# Edits to a minibinder against the signaling pathway modulator ZraP

The target was the signaling pathway modulator ZraP from Pseudoalteromonas.

Target sequence: MKLLSTLALVTALGVSTFSFTANAGPMGGQLEHSARLLLSDKGQKLLELTEAQQDQLKTIYADYKTAKKALKESGKEAHSTYREEMKALMAAPAFDKVQAQLLLEKGQDKKQAWALLSMETRHKVFHVLNEEQRDKLQALKSRRSHKGHKKAN

Starting binder: SKKAKELIEYQEDLSDYLLMQAPFGMYDEAERLLDAAKAEARRVVLSGEVSKREAANRFKRRMREILRAVGAPDMISEVDGWVDEDFDDDD

This is the structural model for those sequences.
């Protein structure tokens, strides 16, 4: 199975950290990267987050972590079911095209669930921050990326 | 250290993400390769023998190798987009 359609959902490089853009694809690690700034004392001070915003972000990321764990467990279960159904499909004397199509759909449903969780969480974080805070966050991520190319060893 | 633990957790999250994107027909092979890669990444980071930047670079190279091995080379651009400079030892 090729993933060409899902590649269109991949966020730009780390410079577009919170995707204040329209490309809302799944971004492995992008939320985790931003969490390190948004939940740290240093990041909260630099962004001038209120105590209410800090509490909201803590809750949003805790819920995200719980949901990721649930998706990981359901994904393992979905694969276990897929394995047994594929074995039956292959053992059958005639090829069951309808069953084969259903098995392909289950794989796509898994990917969509992960993408939806990412998009929903990014939306929640976006609306906790004000426009100035969002701009500062993006600038901080750009500066960290630039500083990562340290010229003096 | 705190930064070493953060890098390990980040690498494990990315590995789990890739497994969830794996084609179901290659899921078992992807799982085995990714589990071995997570174990190696943990060992490399905890050893302290290389910088966290080098450890992160090794992990990304391994992820690209796995994607080629399981027939998903079109996901390599996603790995290339992963941010790993936050684990620079100078931060």
């Amino acid at each position: 199975m090729k993933l060409l359609s899902t590649l269109a959902l991949v966020t730009a490089l780390g410079v577009s950290t919170f995707s204040f853009t329209a490309n809302a694809g799944p971004m492995g690690g992008q939320l985790e990267h931003s969490a390190r700034l948004l939940l740290s004392d240093k990041g909260q001070k630099l962004l001038e987050l209120t105590e209410a915003q800090q509490d909201q972000l803590k809750t949003i990321y805790a819920d995200y972590k719980t949901a990721k764990k649930a998706l990981k467990e359901s994904g393992k279960e979905a694969h276990s079911t897929y394995r047994e159904e594929m074995k039956a499909l292959m053992a059958a004397p005639a090829f069951d095209k309808v069953q084969a199509q259903l098995l392909l759909e289950k794989g796509q449903d898994k990917k969509q669930a992960w993408a939806l969780l990412s998009m929903e969480t990014r939306h929640k974080v976006f609306h906790v921050l004000n426009e100035e805070q969002r701009d500062k966050l993006q600038a901080l991520k750009s500066r960290r990326s630039h500083k990562g190319h340290k010229k003096a060893n | 250290s705190k930064k070493a633990k953060e890098l390990i957790e980040y690498q494990e999250d990315l590995s789990d993400y890739l497994l969830m994107q794996a084609p179901f027909g290659m899921y078992d092979e992807a799982e085995r390769l990714l589990d071995a890669a997570k174990a190696e990444a943990r060992r490399v980071v905890l050893s302290g023998e290389v910088s966290k930047r080098e450890a992160a670079n090794r992990f990304k190279r391994r992820m690209r190798e796995i994607l080629r091995a399981v027939g998903a080379p079109d996901m390599i651009s996603e790995v290339d987009g992963w941010v790993d400079e936050d684990f620079d030892d100078d931060d």

All structures and binding outcomes here were computed, not measured.

## Y17N

Predicted affinity following Y17N turned out higher. In the binder's first helix, Y17 had rested against target G28 and W114. Asparagine kept the W114 contact and added hydrogen bonds to target E32 and K68, so a small amide that can both donate and accept seemed to suit this spot of mixed charge.

The binder also settled differently. Its D13 left the like-charged target E32 and traded a salt bridge with target K68 for a backbone hydrogen bond, while binder L14 and M20 reached E32 and K68, respectively. This mutant became the parent.

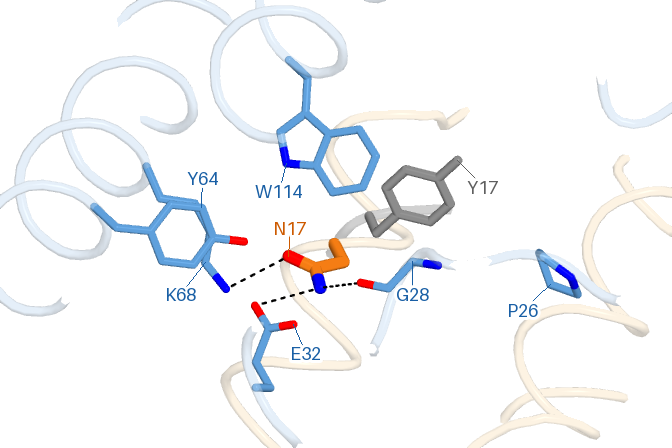
Y17N, with the old side chain in gray, the new one in orange, and target residues including E32, K68 and W114 in blue. Each close-up shows one of several predicted models, with close polar atoms joined by dashes; the description keeps to bonds found in a majority of the models.

## V83Q

With V83Q, the binder was predicted to grip the target about the same. V83, in the binder's C-terminal loop, lay against target H33, and glutamine did likewise. Binder D86 lost some contact with target R36, at no evident cost. The polar amide found no new partner, and the parent kept valine.

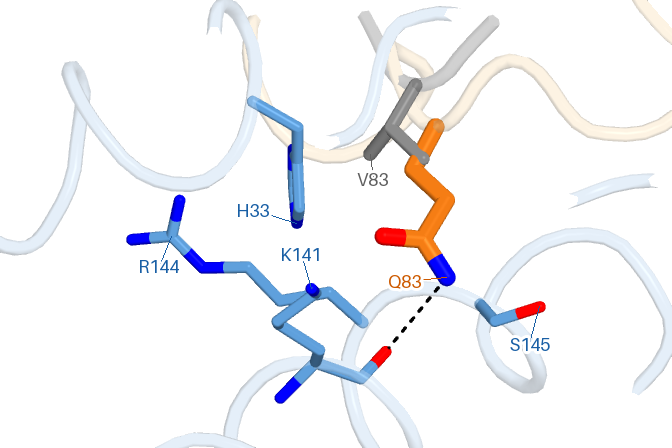
V83Q beside target H33, K141, R144 and S145.

## S77L

When introduced into the parent, S77L had essentially no effect on modelled binding. The serine, in binder helix 4, had touched target P26, whereas leucine found no lasting partner. Binder D86 also lost its packing and salt bridge with target R36. The extra hydrophobic surface apparently went unused, and the edit was left behind.

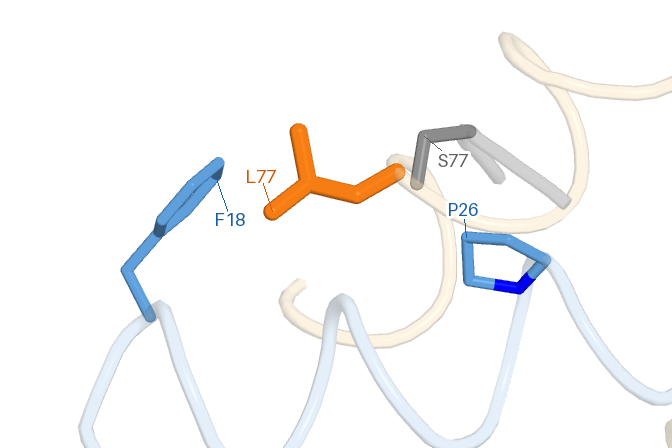
S77L with target F18 and P26.

## M20D

My read on M20D from the prediction: a large loss in affinity. M20, in binder helix 1, had lain among target K68, K72 and W114. Aspartate still touched K72 and W114, and its backbone hydrogen-bonded to target K110, but it no longer reached K68. The binder moved, losing the bond from its D13 to K68 and the contact of its Y27 with target K76.

Nearby lysines can make an acid look attractive, but their long hydrocarbon stems, together with a tryptophan, can form a greasy surface. Pressing a carboxylate against it probably carried a heavy desolvation cost. The parent stayed as it was.

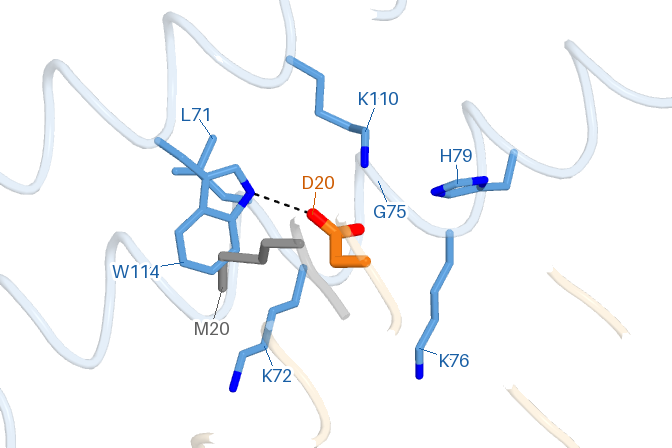
M20D among target residues including L71, K72, K110 and W114.

## M20I

With M20I in place, the target was predicted to be engaged better than by the parent. Isoleucine retained methionine's contacts with target K68, K72 and W114, added L71, and made a backbone hydrogen bond to K110. Aspartate had made that bond too, so the hydrophobic fit was the likelier source of the gain.

Nearby, the backbone of binder G25 bonded to target H79, and binder Y27 met target G75 and bonded to the backbone of K72. The salt bridge from binder D28 to target R83 was lost. Y17N+M20I became the parent.

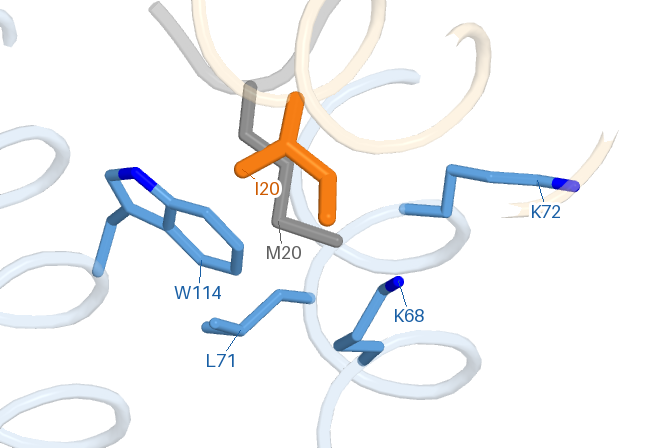
M20I with target K68, L71, K72 and W114.

## Q21W

There was reason to expect that Q21W made binding much weaker. Q21, in binder helix 1, had leaned on target W114. Tryptophan kept that contact and also reached target P26 and K111. Binder E78 and W82 picked up interactions with target G28, and binder D28 regained target R83, while binder G25 lost its bond to target H79.

Those contacts hardly explained so large a drop. Possibly the bulky ring sat poorly in a space suited to a slimmer, polar side chain. The edit was dropped.

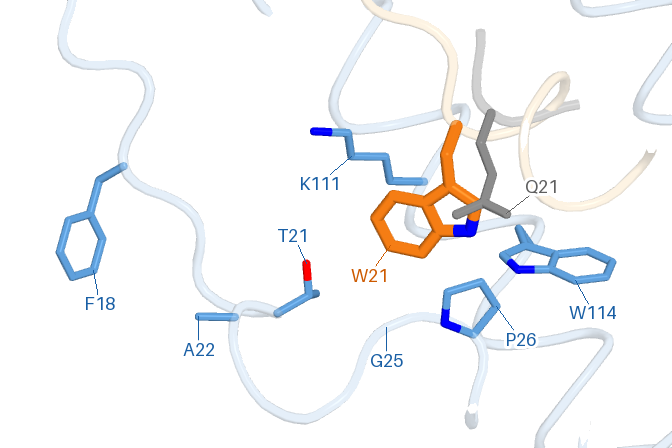
Q21W near target residues including P26, K111 and W114.

## N17K

Computed affinity following N17K came out lower. Lysine formed a salt bridge with target E32 and still touched W114, but gave up asparagine's hydrogen bond to target K68. The binder shifted, gaining interactions from its Q21, D28 and V83 while losing those of D13 with K68 and E78 with target G28.

I suspect that a positive charge suited E32 at the expense of neighboring K68, whereas the neutral amide could serve both. N17 stayed.

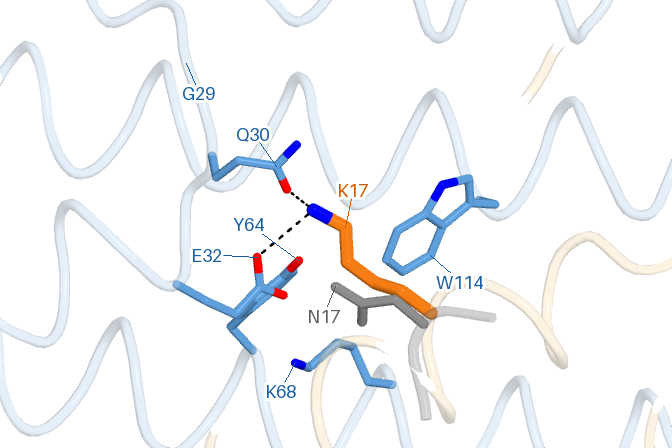
N17K with target residues including E32, Y64, K68 and W114.

## L46E

With L46E, the binder's modelled grip was about the same. Neither side chain at this position in binder helix 2 made a persistent contact with the target, which fitted the flat result. The bridge between binder D28 and target R83 reappeared without a noticeable benefit. The edit was not carried forward.

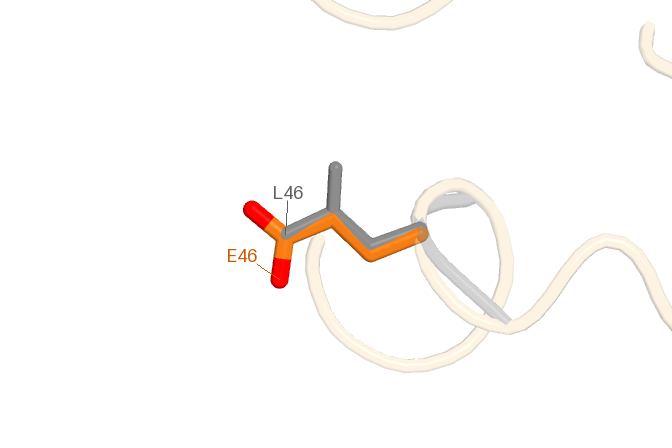
L46E, with no target residue close enough to be drawn.

## D86P

Putting D86P into the parent left predicted binding about where it was. In the binder's C-terminal loop, D86 had formed a salt bridge with target R36. Proline rested against that arginine instead, and binder D28 regained target R83. The new contacts, or a stiffer loop, may have offset the lost charge pair. The parent kept D86.

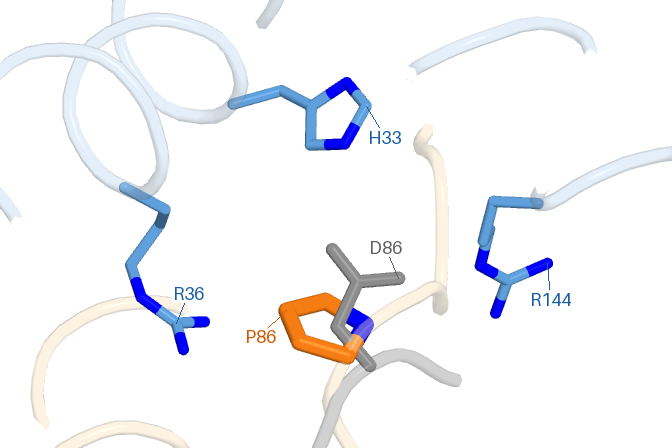
D86P beside target H33, R36 and R144.

## V83G

My read on V83G, as modelled: probably no real difference. Removing the side chain cost the contact with target H33, but the glycine backbone hydrogen-bonded to target R36. Elsewhere, binder F24 gained a backbone bond to target H79, and binder D13 lost its bond to target K68. Together with V83Q, this suggested that valine was not essential here, though it remained in the parent.

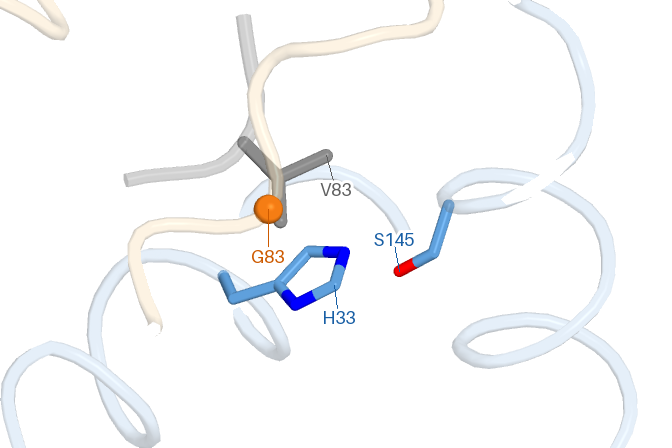
V83G with target H33 and S145.

## N17Y

With N17Y in place, the modelled target was engaged less well than by the parent. The restored tyrosine returned to target G28 and W114, and the hydrogen bonds to target E32 and K68 disappeared. As the binder moved, its Y10 and L14 came off E32, and its D13 recovered a salt bridge with K68 but again sat close to the negative E32.

The preference for asparagine therefore held with either methionine or isoleucine at binder position 20, and N17 was kept.

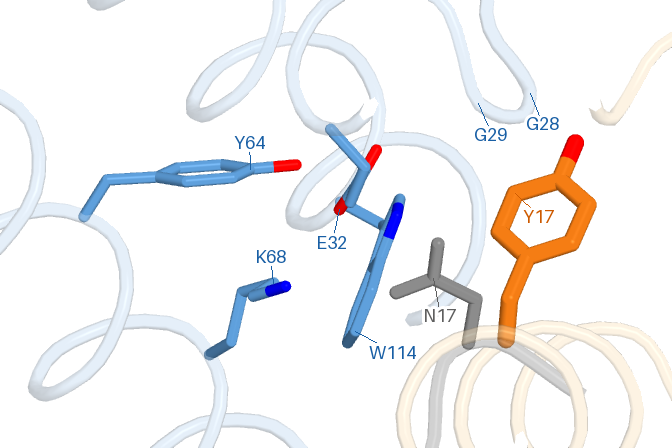
N17Y among target residues including G28, E32, K68 and W114.

## E85D

There was reason to expect that E85D made binding stronger. E85, in the binder's C-terminal loop, had only grazed target R144, and aspartate just brushed R144 and S145. The clearer changes lay elsewhere, as the backbone of binder V83 bonded to target R36 and binder D28 bridged to target R83.

Each of those had also appeared in mutants that gained nothing, so the explanation was incomplete. The shorter acid may have seated the loop better beside the target's arginines. Y17N+M20I+E85D became the parent.

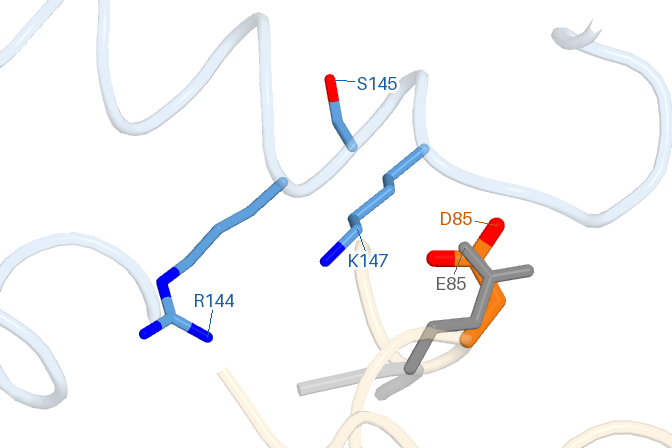
E85D near target R144, S145 and K147.

## D85Q

Predicted affinity after D85Q turned out lower. Like aspartate, glutamine only skimmed target R144 and S145, with a faint additional touch on G148, and no other contacts changed. A longer-range attraction to this basic patch may have been lost. Since glutamate had also ranked below aspartate, short length plausibly mattered as well. D85 stayed.

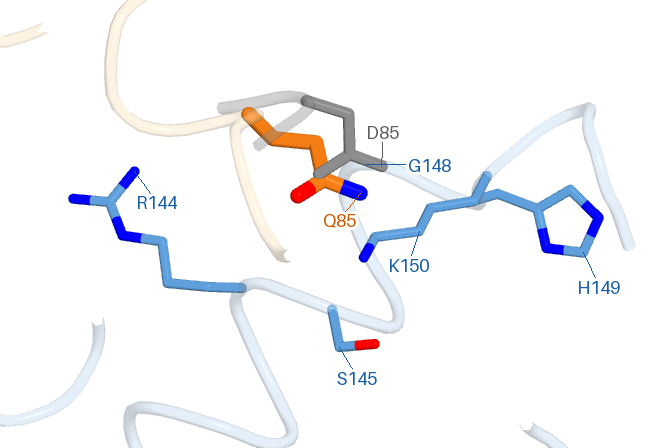
D85Q with target residues including R144, S145 and G148.

## D86L

With D86L, the binder was predicted to grip the target far worse. In this parent, binder D86 formed salt bridges with target R36 and R144. Leucine scarcely reached R36, and the binder adopted a different placement on the target.

Proline had been tolerated here, but in an earlier parent whose D86 bridged only to R36. The acid may have become more important alongside D85, or proline may have supported the loop in a way leucine could not. The edit was discarded.

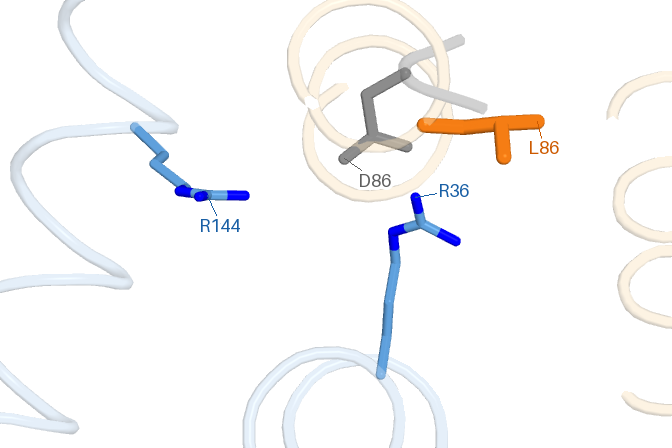
D86L beside target R36 and R144.

## Y10H

When introduced into the parent, Y10H impaired computed binding. From binder helix 1, Y10 had spread across target E32, H33 and R36. Histidine held on to E32 and R36 but lost H33, with no contact changes elsewhere. The smaller ring probably covered this patch less fully, and tyrosine was retained.

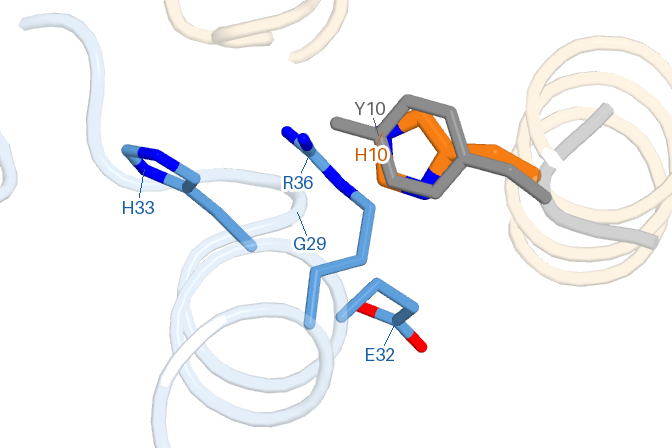
Y10H with target G29, E32, H33 and R36.

## A56W

My read on A56W from the model: probably a loss in affinity. Neither residue at this site in binder helix 3 held a contact with the target. Even so, target R36 lost its bonds to binder V83 and D86 and paired with binder D85 instead, while binder D13 came against target E32.

The large ring may have disturbed the binder's own packing, though no direct contact accounted for the result. Alanine stayed.

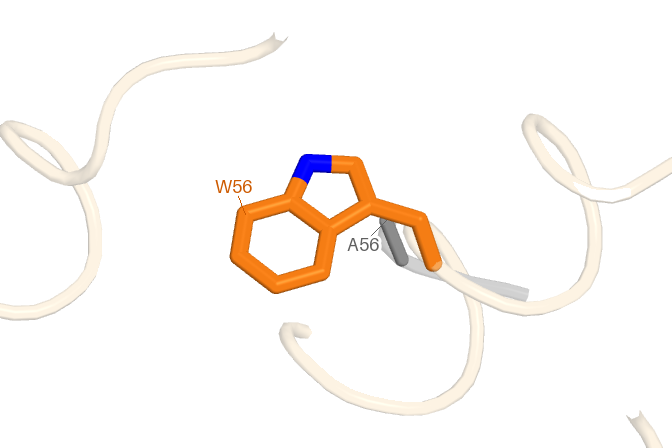
A56W, with no target residue near enough to appear.

## Q21E

With Q21E in place, predicted engagement of the target was worse than with the parent. Glutamate kept the contact with target W114, hydrogen-bonded to it and touched M27. Binder N17 and E78 also gained contacts around target P26 and M27.

However, binder I20 lost target L71, and binder A22 lost its backbone bond to target K110. Those interactions may have been worth more than the new ones, or the charge may have been costly to bury. Q21 was kept.

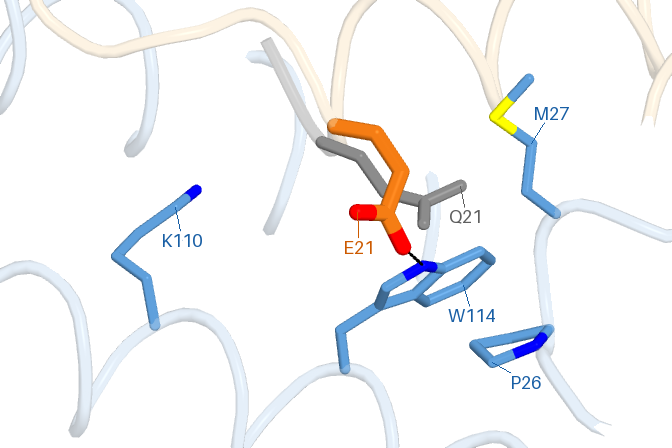
Q21E among target P26, M27, K110 and W114.

## Q21F

There was reason to expect that Q21F made binding much weaker. Phenylalanine added target K111 to the existing W114 contact, and binder E78 bonded to the backbone of target G28. Meanwhile, binder I20 came away from target K68, L71 and K72.

The ring seemed to gain its place at its neighbor's expense. Tryptophan had done similar harm without those losses, so aromatic bulk at this position was the likelier common cause. The parent was unchanged.

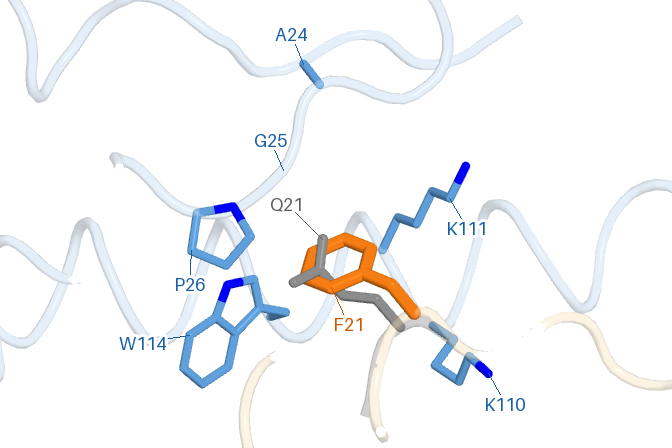
Q21F near target residues including P26, K110, K111 and W114.

## The resulting design and what ZraP wanted

The best design was Y17N+M20I+E85D, which was predicted to bind far better than the start and had a confidently modelled interface.

Final binder: SKKAKELIEYQEDLSDNLLIQAPFGMYDEAERLLDAAKAEARRVVLSGEVSKREAANRFKRRMREILRAVGAPDMISEVDGWVDDDFDDDD

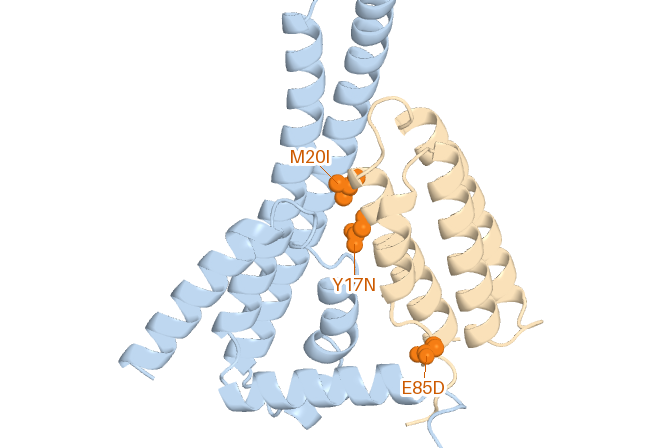
The whole final complex, with the target in pale blue, the binder in pale orange, and the side chains from Y17N+M20I+E85D as orange spheres.

The predictions favored a binder whose first helix closely matched the surface around target E32, K68 and W114. Binder position 17 did best with a small neutral amide linking E32 and K68, position 20 with a branched hydrophobe against L71, W114 and the lysine stems, and position 21 with glutamine. At binder position 10, tyrosine was preferred to histidine.

Other binder residues supported the modelled interface but were never varied. F24 lay among target A78, H79, Y82, K106, G107 and K110, and binder Y27 covered target G75, K76 and H79. Binder D16, D28 and E31 paired with target K72, R83 and K76, respectively.

In the binder's C-terminal loop, the predictions favored aspartates at 85 and 86, near target R36 and R144, although proline at 86 was tolerated in an earlier parent. Binder positions 46, 77 and 83 were indifferent to the edits tried. The choices to avoid in the binder, on this computed evidence, were above all aspartate at 20, large aromatics at 21 and leucine at 86, followed by tyrosine or lysine at 17, glutamate at 21, glutamine at 85 and tryptophan at 56.